# Tuning a minibinder against a mite lysozyme

The target was a lysozyme from Gamasina, a group of mites, and the sequence used may cover only one domain of the protein. The starting binder had 82 residues and three helices.

Target sequence: MFRRHFENRASALLRFLCLVLDILPSSSRIVDRCEVARTIRNHSTIKEAWNIKQLVCIADQVSKFNTSAEVTRLNSQRSVGIYQIPSRFYCRDQLPAEGQAGLCHKLCGSYLDDNIVDDVRCAAIAYKRAGFRFWKVWYHQCYLNKEINSYIEGCDMN

Starting binder sequence: MSYEEIKKRYKEAKAETEEIYEASGGKVDLAVYLKYMKLNVEATNLLMALDKRIKADPGDEESKALLKEVKRLIAVLSELLD

Co-folded model of the target and the binder:
Amino acid sequence: MFRRHFENRASALLRFLCLVLDILPSSSRIVDRCEVARTIRNHSTIKEAWNIKQLVCIADQVSKFNTSAEVTRLNSQRSVGIYQIPSRFYCRDQLPAEGQAGLCHKLCGSYLDDNIVDDVRCAAIAYKRAGFRFWKVWYHQCYLNKEINSYIEGCDMN
Amino acid sequence: MSYEEIKKRYKEAKAETEEIYEASGGKVDLAVYLKYMKLNVEATNLLMALDKRIKADPGDEESKALLKEVKRLIAVLSELLD
Repeated sequence: MFRRHFENRASALLRFLCLVLDILPSSSRIVDRCEVARTIRNHSTIKEAWNIKQLVCIADQVSKFNTSAEVTRLNSQRSVGIYQIPSRFYCRDQLPAEGQAGLCHKLCGSYLDDNIVDDVRCAAIAYKRAGFRFWKVWYHQCYLNKEINSYIEGCDMN
Repeated sequence: MSYEEIKKRYKEAKAETEEIYEASGGKVDLAVYLKYMKLNVEATNLLMALDKRIKADPGDEESKALLKEVKRLIAVLSELLD
């Protein structure tokens, strides 16, 4: 009786804390380059170091690793998150029950929180369809970057 | 990849880009967008192949000139995809 009551109150407190945390505004952060590299290797099909270096560089160049980076374009479309995922064709701002969710199957708000797994998965989809040229900065800022190795140097990839 | 193969593929990619643009009236729905994305991958592969040739032979002026043309096609595709 006493142990069950105590466990129920502890479980209720943990559920309350989780609920409160769920309703708090998402925080932004500057993601470490090595976390981006690990996330690519562990949550996409992109395994080769050369490709990983390019994608880590792209995140730096388009967002400075800021998980809440957002740009509103002249046509009212958005580019969101560490990979600047565009709302055109890739994500939607509509409520979940409406239409096609886009090529990445997520709402654009999913790319603005502090969890970068969805950002990386969508970037991998964009890479598969368009290659690195999907990001206009890639050629001059990453492909031709003589310091590209620094993006994954010393990273624990596990 | 040989220069002649790259040049042939460049001409084909440019012609296909122009054909899609004319057939769509310059409008970009999802189906047209995906066609341009495939061409963007092709053009990027040609750009990287030309860069590899130039790194192996910095005096390869033909590859340098074709690289400028491939970069122009990439710029057109970027505008169409924007």

The site on the target comprised Arg129, Ala130, Arg133, Phe134, Trp138, Tyr139, His140 and Tyr143 in helices, Arg73 in a strand, and Arg88, Phe89, Tyr90, Leu103 and Lys136 in loops. All structures and outcomes here were predicted computationally, and none was tested by experiment.

Each variant was made from the running best and compared with it. At first this was the starting design, which the prediction could not place reliably on the target. Mutated positions always belong to the binder.

## Helix 2 and the binder's loops

The first variant changed Val28 to Met, in the loop before helix 2, and Asp51 to Leu, in that helix. Neither original residue had contacts that could be assigned. The variant ranked lower and was dropped. Its placement was also uncertain, so contacts offered no explanation, and the two mutations could not be judged separately.

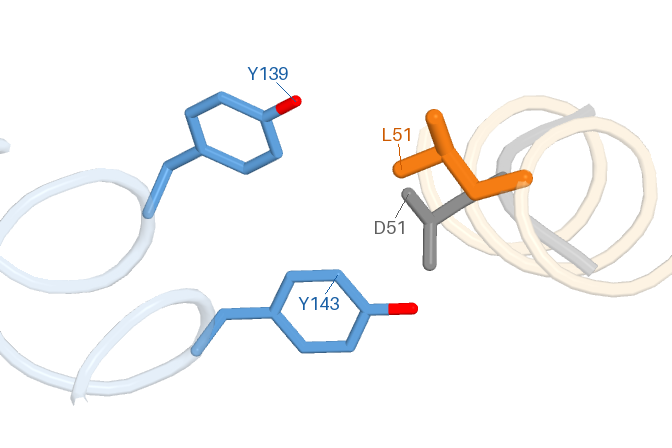
Asp51 to Leu near the target's Tyr139 and Tyr143, with the old side chain gray, the new one orange and target residues blue. Throughout, dashed lines are the polar contacts of just the one model drawn; the text follows the consensus of the predictions, so the two can differ.

Next came Asp51 to Glu alone, again with no known partner for the old residue. The rank was about the same, and Asp51 stayed. The glutamate formed a hydrogen bond to the target's Tyr139, but lengthening the acid brought no clear benefit.

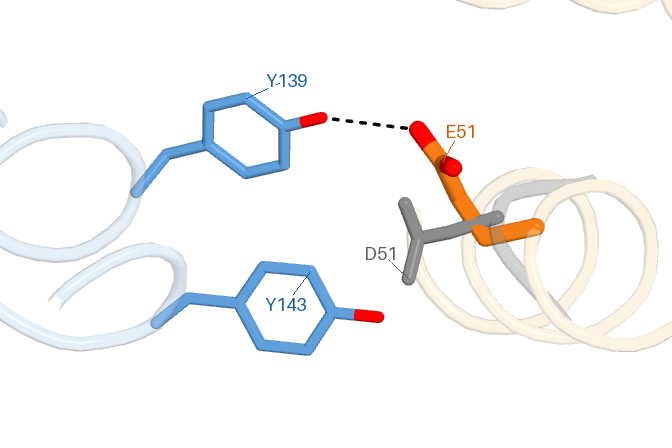
Asp51 to Glu, with the target's Tyr139 and Tyr143.

Leu34 to Phe and Leu47 to Glu replaced two helix 2 leucines whose contacts were likewise undefined. This variant was predicted to bind better and became the running best, carrying both mutations forward. The binder now had a well-defined position: Phe34 rested against the target's Leu103 and Arg129, while Glu47 lay along Tyr139 and hydrogen-bonded to His140. A broad ring and a polar contact, well apart along the helix, may have helped fix its orientation, though neither mutation was tested alone.

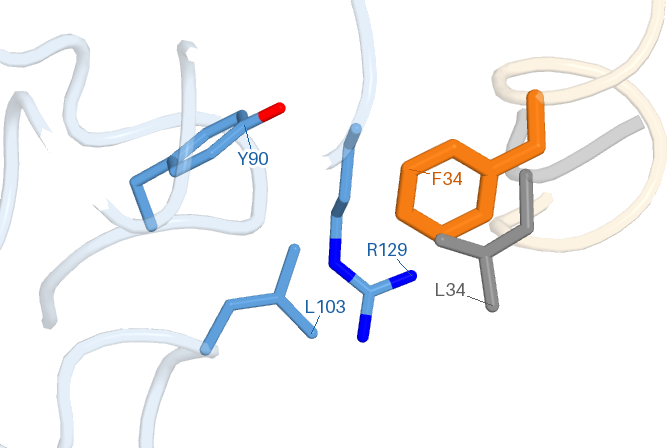
Leu34 to Phe, with the target's Tyr90, Leu103 and Arg129.

Met48 to Gln was paired with Asp82 to Glu. Met48, in helix 2, had nestled among the target's Trp138, Tyr139 and Tyr143, and the terminal Asp82 had made a backbone hydrogen bond with the target's Arg88. The result was a far poorer predicted binder and was discarded. It could no longer be placed reliably. A polar amide plausibly suited the aromatic cluster less than methionine did, but the change at position 82 may also have contributed.

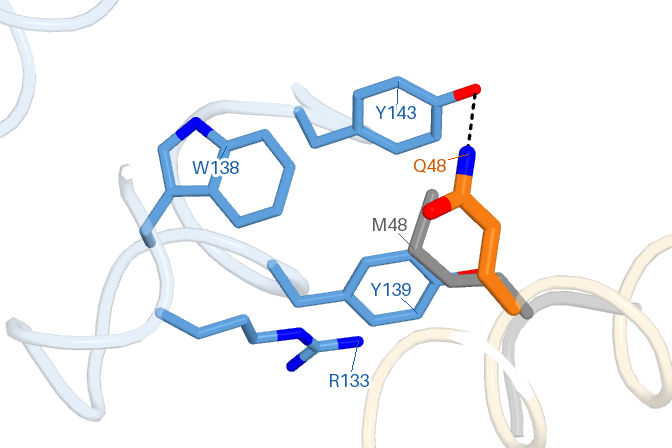
Met48 to Gln, with the target's Arg133, Trp138, Tyr139 and Tyr143.

Another variant combined Asp29 to Glu with Glu47 to Trp. Asp29, in the loop before helix 2, had only grazed the target's Phe89, whereas Glu47 had engaged Tyr139 and His140. The pair ranked far lower and was not kept. No dependable binding position remained. Tryptophan is bulky and lacks glutamate's hydrogen-bond acceptors, which made it the likelier cause, although this variant could not establish that.

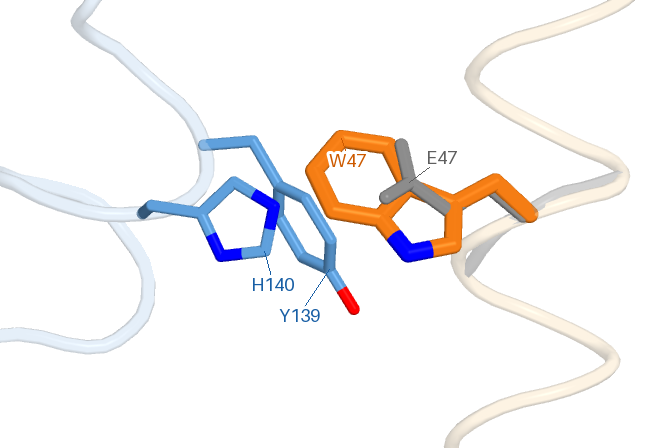
Glu47 to Trp near the target's Tyr139 and His140, with the variant superimposed on the earlier design's pose.

Asp29 to Gln removed the charge from the loop residue that brushed the target's Phe89. Predicted binding was essentially unchanged, so Asp29 remained. Glutamine made the same glancing contact, suggesting that the interface did not depend on an acid here.

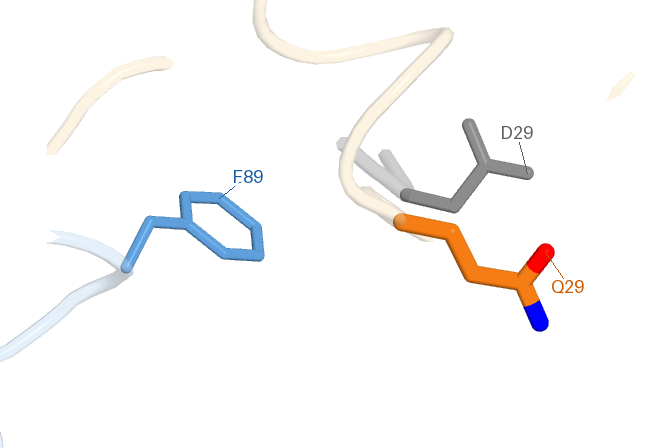
Asp29 to Gln, with the target's Phe89.

At the end of helix 3, Leu81 to Gln altered a residue in only marginal contact with the target's Arg88. The variant was predicted to bind worse and was set aside. Gln81 kept that faint contact, so the interface did not explain the loss. Leucine may have helped hold the binder's own helices together.

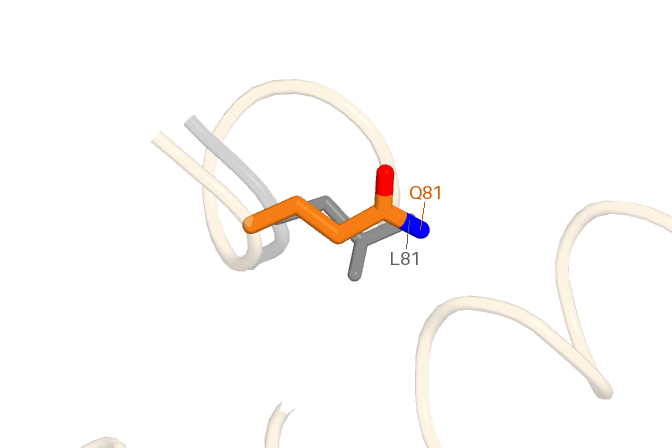
Leu81 to Gln, with no target residue near enough to be drawn.

## The face toward Arg133 and Tyr139

Asn45 to Asp put a negative charge on a helix 2 residue that had hydrogen-bonded to the target's Arg133. This variant ranked far higher, and it became the running best. Asp45 formed a salt bridge with Arg133, and the binder's Asn40 gained a hydrogen bond to the backbone of the same arginine. Aspartate is nearly the same size and shape as asparagine, so it probably added charge attraction without crowding, and may have seated the helix more snugly.

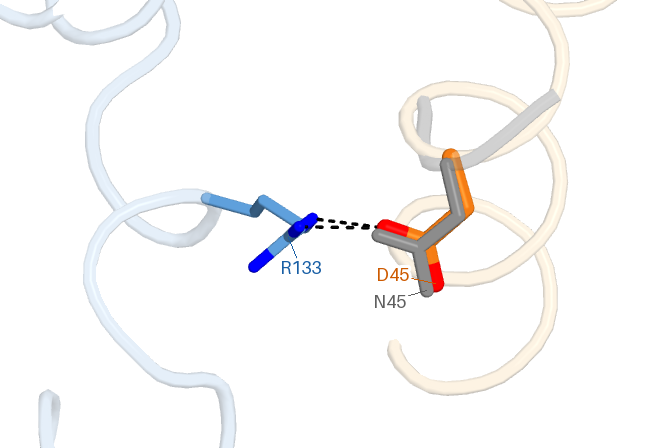
Asn45 to Asp, with the target's Arg133.

Met48 to Arg was the sole mutation in the next variant, replacing the side chain that lay among the target's Trp138, Tyr139 and Tyr143. Predicted binding was far worse, and methionine was retained. The prediction lost its definite placement of the binder. Arginine can stack against aromatic rings, but partly burying its charge, close to the target's Arg133, was probably costly. Together with the earlier glutamine variant, this pointed to a need for a nonpolar side chain.

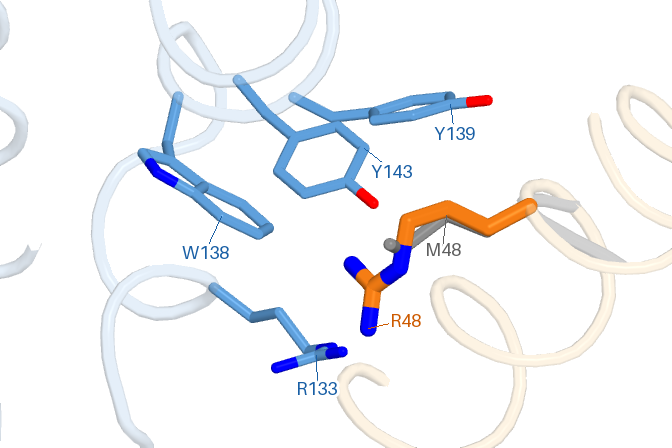
Met48 to Arg near the target's Arg133, Trp138, Tyr139 and Tyr143, with the variant overlaid on the earlier design's pose.

Glu47 to Arg reversed the charge of the residue that leaned on the target's Tyr139 and hydrogen-bonded to His140. The variant was a poorer predicted binder, so Glu47 stayed. Arg47 preserved both interactions, but the binder's Asn40 lost its bond to the target's Arg133 backbone. The longer side chain may have nudged the helix, or its positive charge may have been unwelcome at a site rich in basic residues.

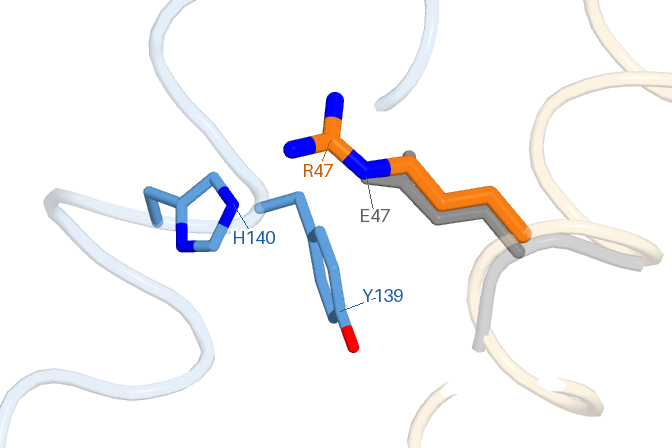
Glu47 to Arg, with the target's Tyr139 and His140.

Thr44 to Val exchanged a hydroxyl for a methyl group where helix 2 pressed against the target's Arg133. It ranked higher and took over as the running best. Val44 lay against the same arginine, and farther away the binder's Asp82 gained a salt bridge with the target's Lys136. Arginine's stem is hydrocarbon, so a nonpolar neighbor of threonine's size and shape probably suited it better.

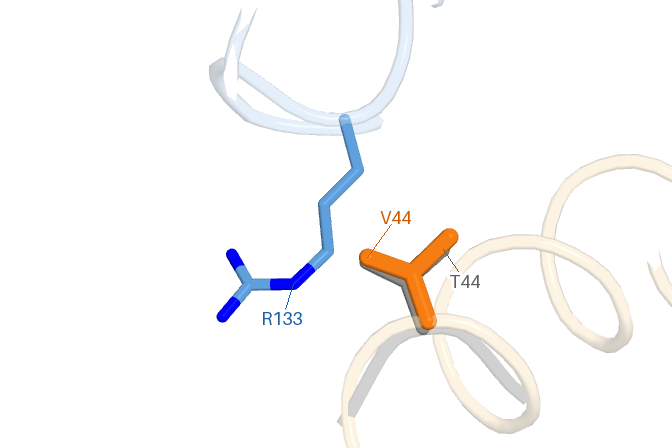
Thr44 to Val, with the target's Arg133.

## Positions across the three helices

Glu12 to Lys and Glu16 to Arg reversed two charges on helix 1, where neither residue had a consistent partner on the target. The variant ranked about level with the running best and was not adopted. The new side chains also had no lasting target contacts. The salt bridge from the binder's Asp82 to the target's Lys136 disappeared, which suggested that this bridge mattered little and was not the main benefit of Val44.

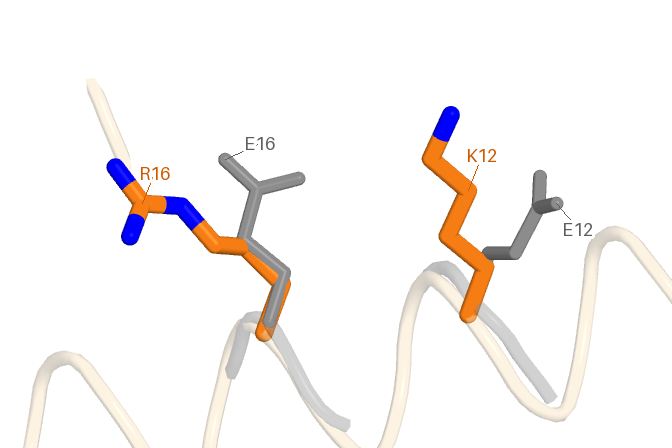
Glu12 to Lys and Glu16 to Arg, with no target residue close enough to show.

In helix 2, Val41 to Leu enlarged a side chain that sat against the target's Ala130 and Arg133. The variant was predicted to bind far worse, and valine was kept. Leu41 still touched Arg133 but lost Ala130, and the binder's Met48 parted from the target's Trp138. The space over the small alanine was probably too tight for leucine, which may have shifted the helix enough to disturb packing two turns away.

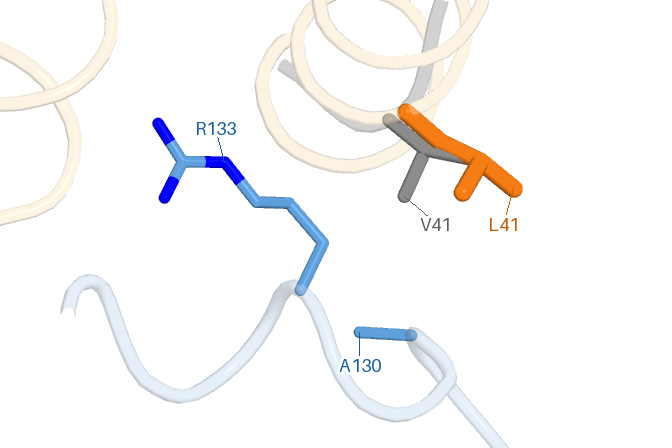
Val41 to Leu, with the target's Ala130 and Arg133.

Lys27 to Glu, in the loop before helix 2, came with Val76 to Lys, in helix 3. Neither old residue had regularly met the target. The rank hardly moved, and both mutations were left out. Their replacements made no persistent contact either, consistent with positions outside the interface.

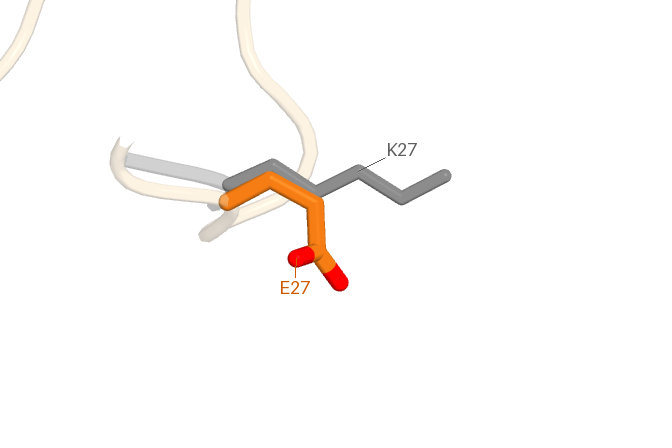
Lys27 to Glu, with no target residue within drawing distance.

Glu42 to Lys reversed a helix 2 charge that had no stable partner on the target. The variant was a comparable predicted binder, and Glu42 remained. Lys42 found no partner either. Although it neighbored Val41 in sequence, the turn of the helix presumably pointed it away from the site.

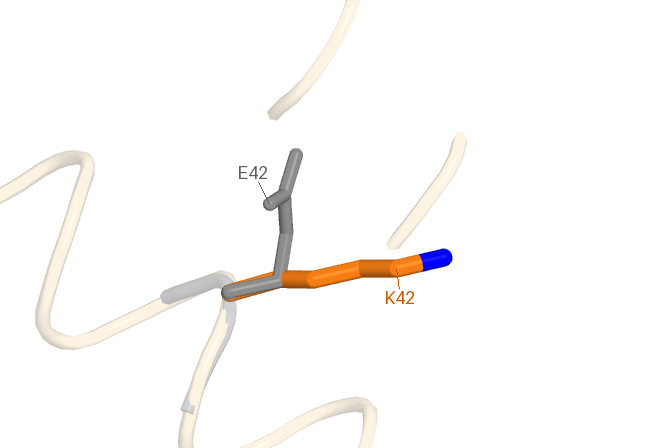
Glu42 to Lys, with no target residue near enough to appear.

Asp29 to Thr was combined with Ala31 to Glu. Asp29 had skimmed the target's Phe89, and Ala31, early in helix 2, had made no sustained contact. Predicted binding stayed much the same, and the running best stood. Thr29 touched Phe89 just as lightly and Glu31 engaged nothing consistently, so the interface seemed little altered.

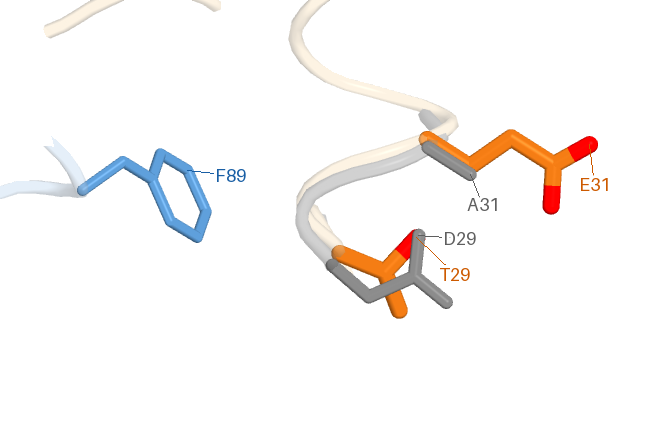
Asp29 to Thr and Ala31 to Glu, with the target's Phe89.

Val76 to Lys was then tried alone, at the helix 3 position that had lacked a regular target contact. It ranked about the same and was not carried forward. Lys76 again stayed out of the interface, which made it unlikely that the earlier pairing with Glu27 had hidden two opposing effects.

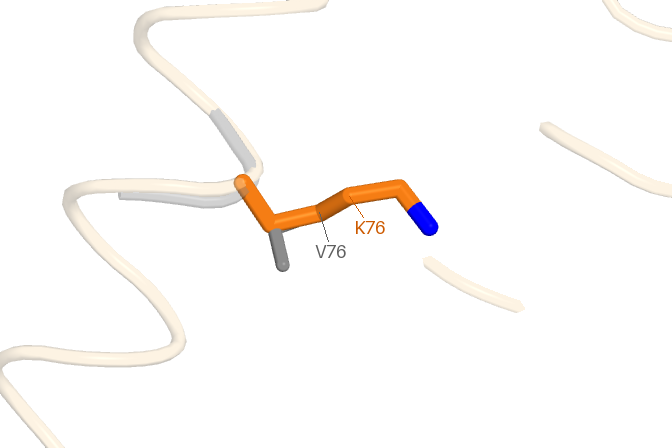
Val76 to Lys, with no target residue close enough to be drawn.

Asp29 to Thr appeared next with Glu62 to Lys, in helix 3. The aspartate had only brushed the target's Phe89, and the glutamate had no consistent target neighbor. There was no appreciable change in rank, and neither mutation was kept. Thr29 retained the slight contact while Lys62 gained none, so this charge reversal was probably too remote to matter.

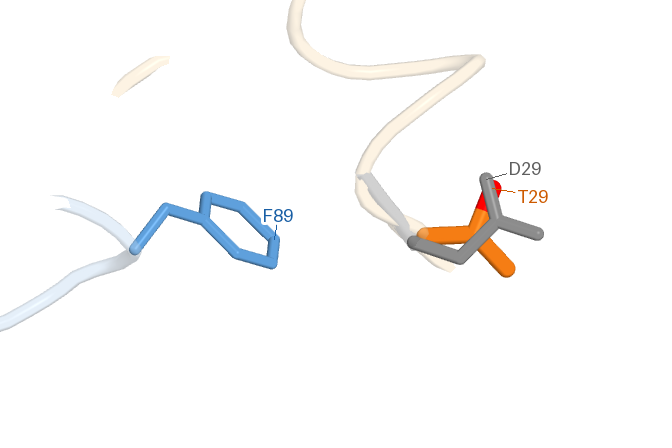
Asp29 to Thr, with the target's Phe89.

Ser24 to Thr, in helix 1, was also paired with Asp29 to Thr. Ser24 had no lasting target contact, and Asp29 lay at the fringe of the target's Phe89. This variant was predicted to bind about as well as the running best, which remained in place. Both threonines behaved like the residues they replaced, as might be expected of peripheral positions.

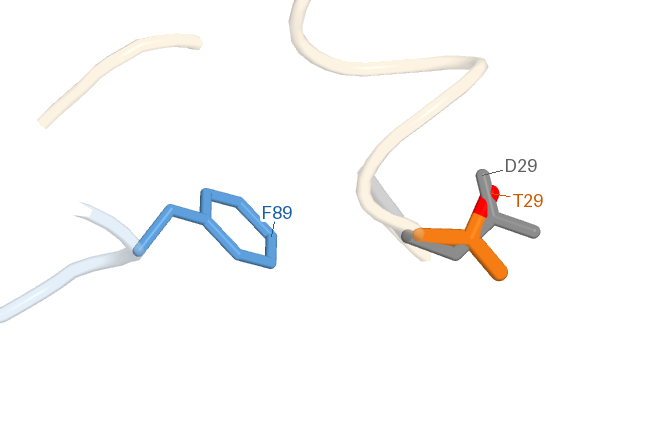
Asp29 to Thr beside the target's Phe89.

## The whole interface

The best design overall carried Leu34 to Phe, Thr44 to Val, Asn45 to Asp and Leu47 to Glu, all in helix 2. It ranked far higher than the starting design, and its interface was predicted with confidence.

Final binder sequence: MSYEEIKKRYKEAKAETEEIYEASGGKVDLAVYFKYMKLNVEAVDLEMALDKRIKADPGDEESKALLKEVKRLIAVLSELLD

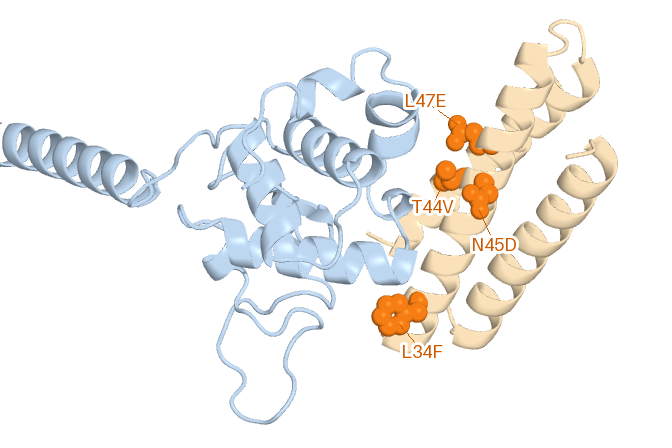
The final complex, with the target pale blue, the binder pale orange and the side chains that differ from the start as orange spheres.

The predictions favored a binder that laid helix 2 along the site, with closely fitted side chains around the target's Arg133. Position 45 did best with an acid to pair with that arginine's charge. Positions 41 and 44 suited compact, nonpolar valines, and the binder's Asn40 bonded to the arginine's backbone.

Toward one end of the helix, the predictions favored nonpolar Met48 among the target's Trp138, Tyr139 and Tyr143, and Glu47 against Tyr139 and His140. The binder's Asp51 also hydrogen-bonded to Tyr139. Toward the other end, Phe34 covered the target's Leu103 and Arg129, although its benefit was seen only together with Glu47.

Other contacts were modelled but never tested singly. The binder's Val28, Leu30, Tyr33 and Met37 formed a largely nonpolar surface against the target's Arg88, Phe89, Tyr90, Ala130 and Phe134. Near the binder's C terminus, Ser78, Leu80 and Asp82 supplied polar contacts to the target's Arg73, Arg88 and Lys136.

The predictions disfavored extra bulk at position 41, arginine at 47 or 48, and glutamine at 81. Tryptophan at 47 and glutamine at 48 were also suspect, though each came with a second mutation. Changes at position 29 alone or outside the interface generally made little difference. The favored design matched size, polarity and charge closely on the face of helix 2 that met the target.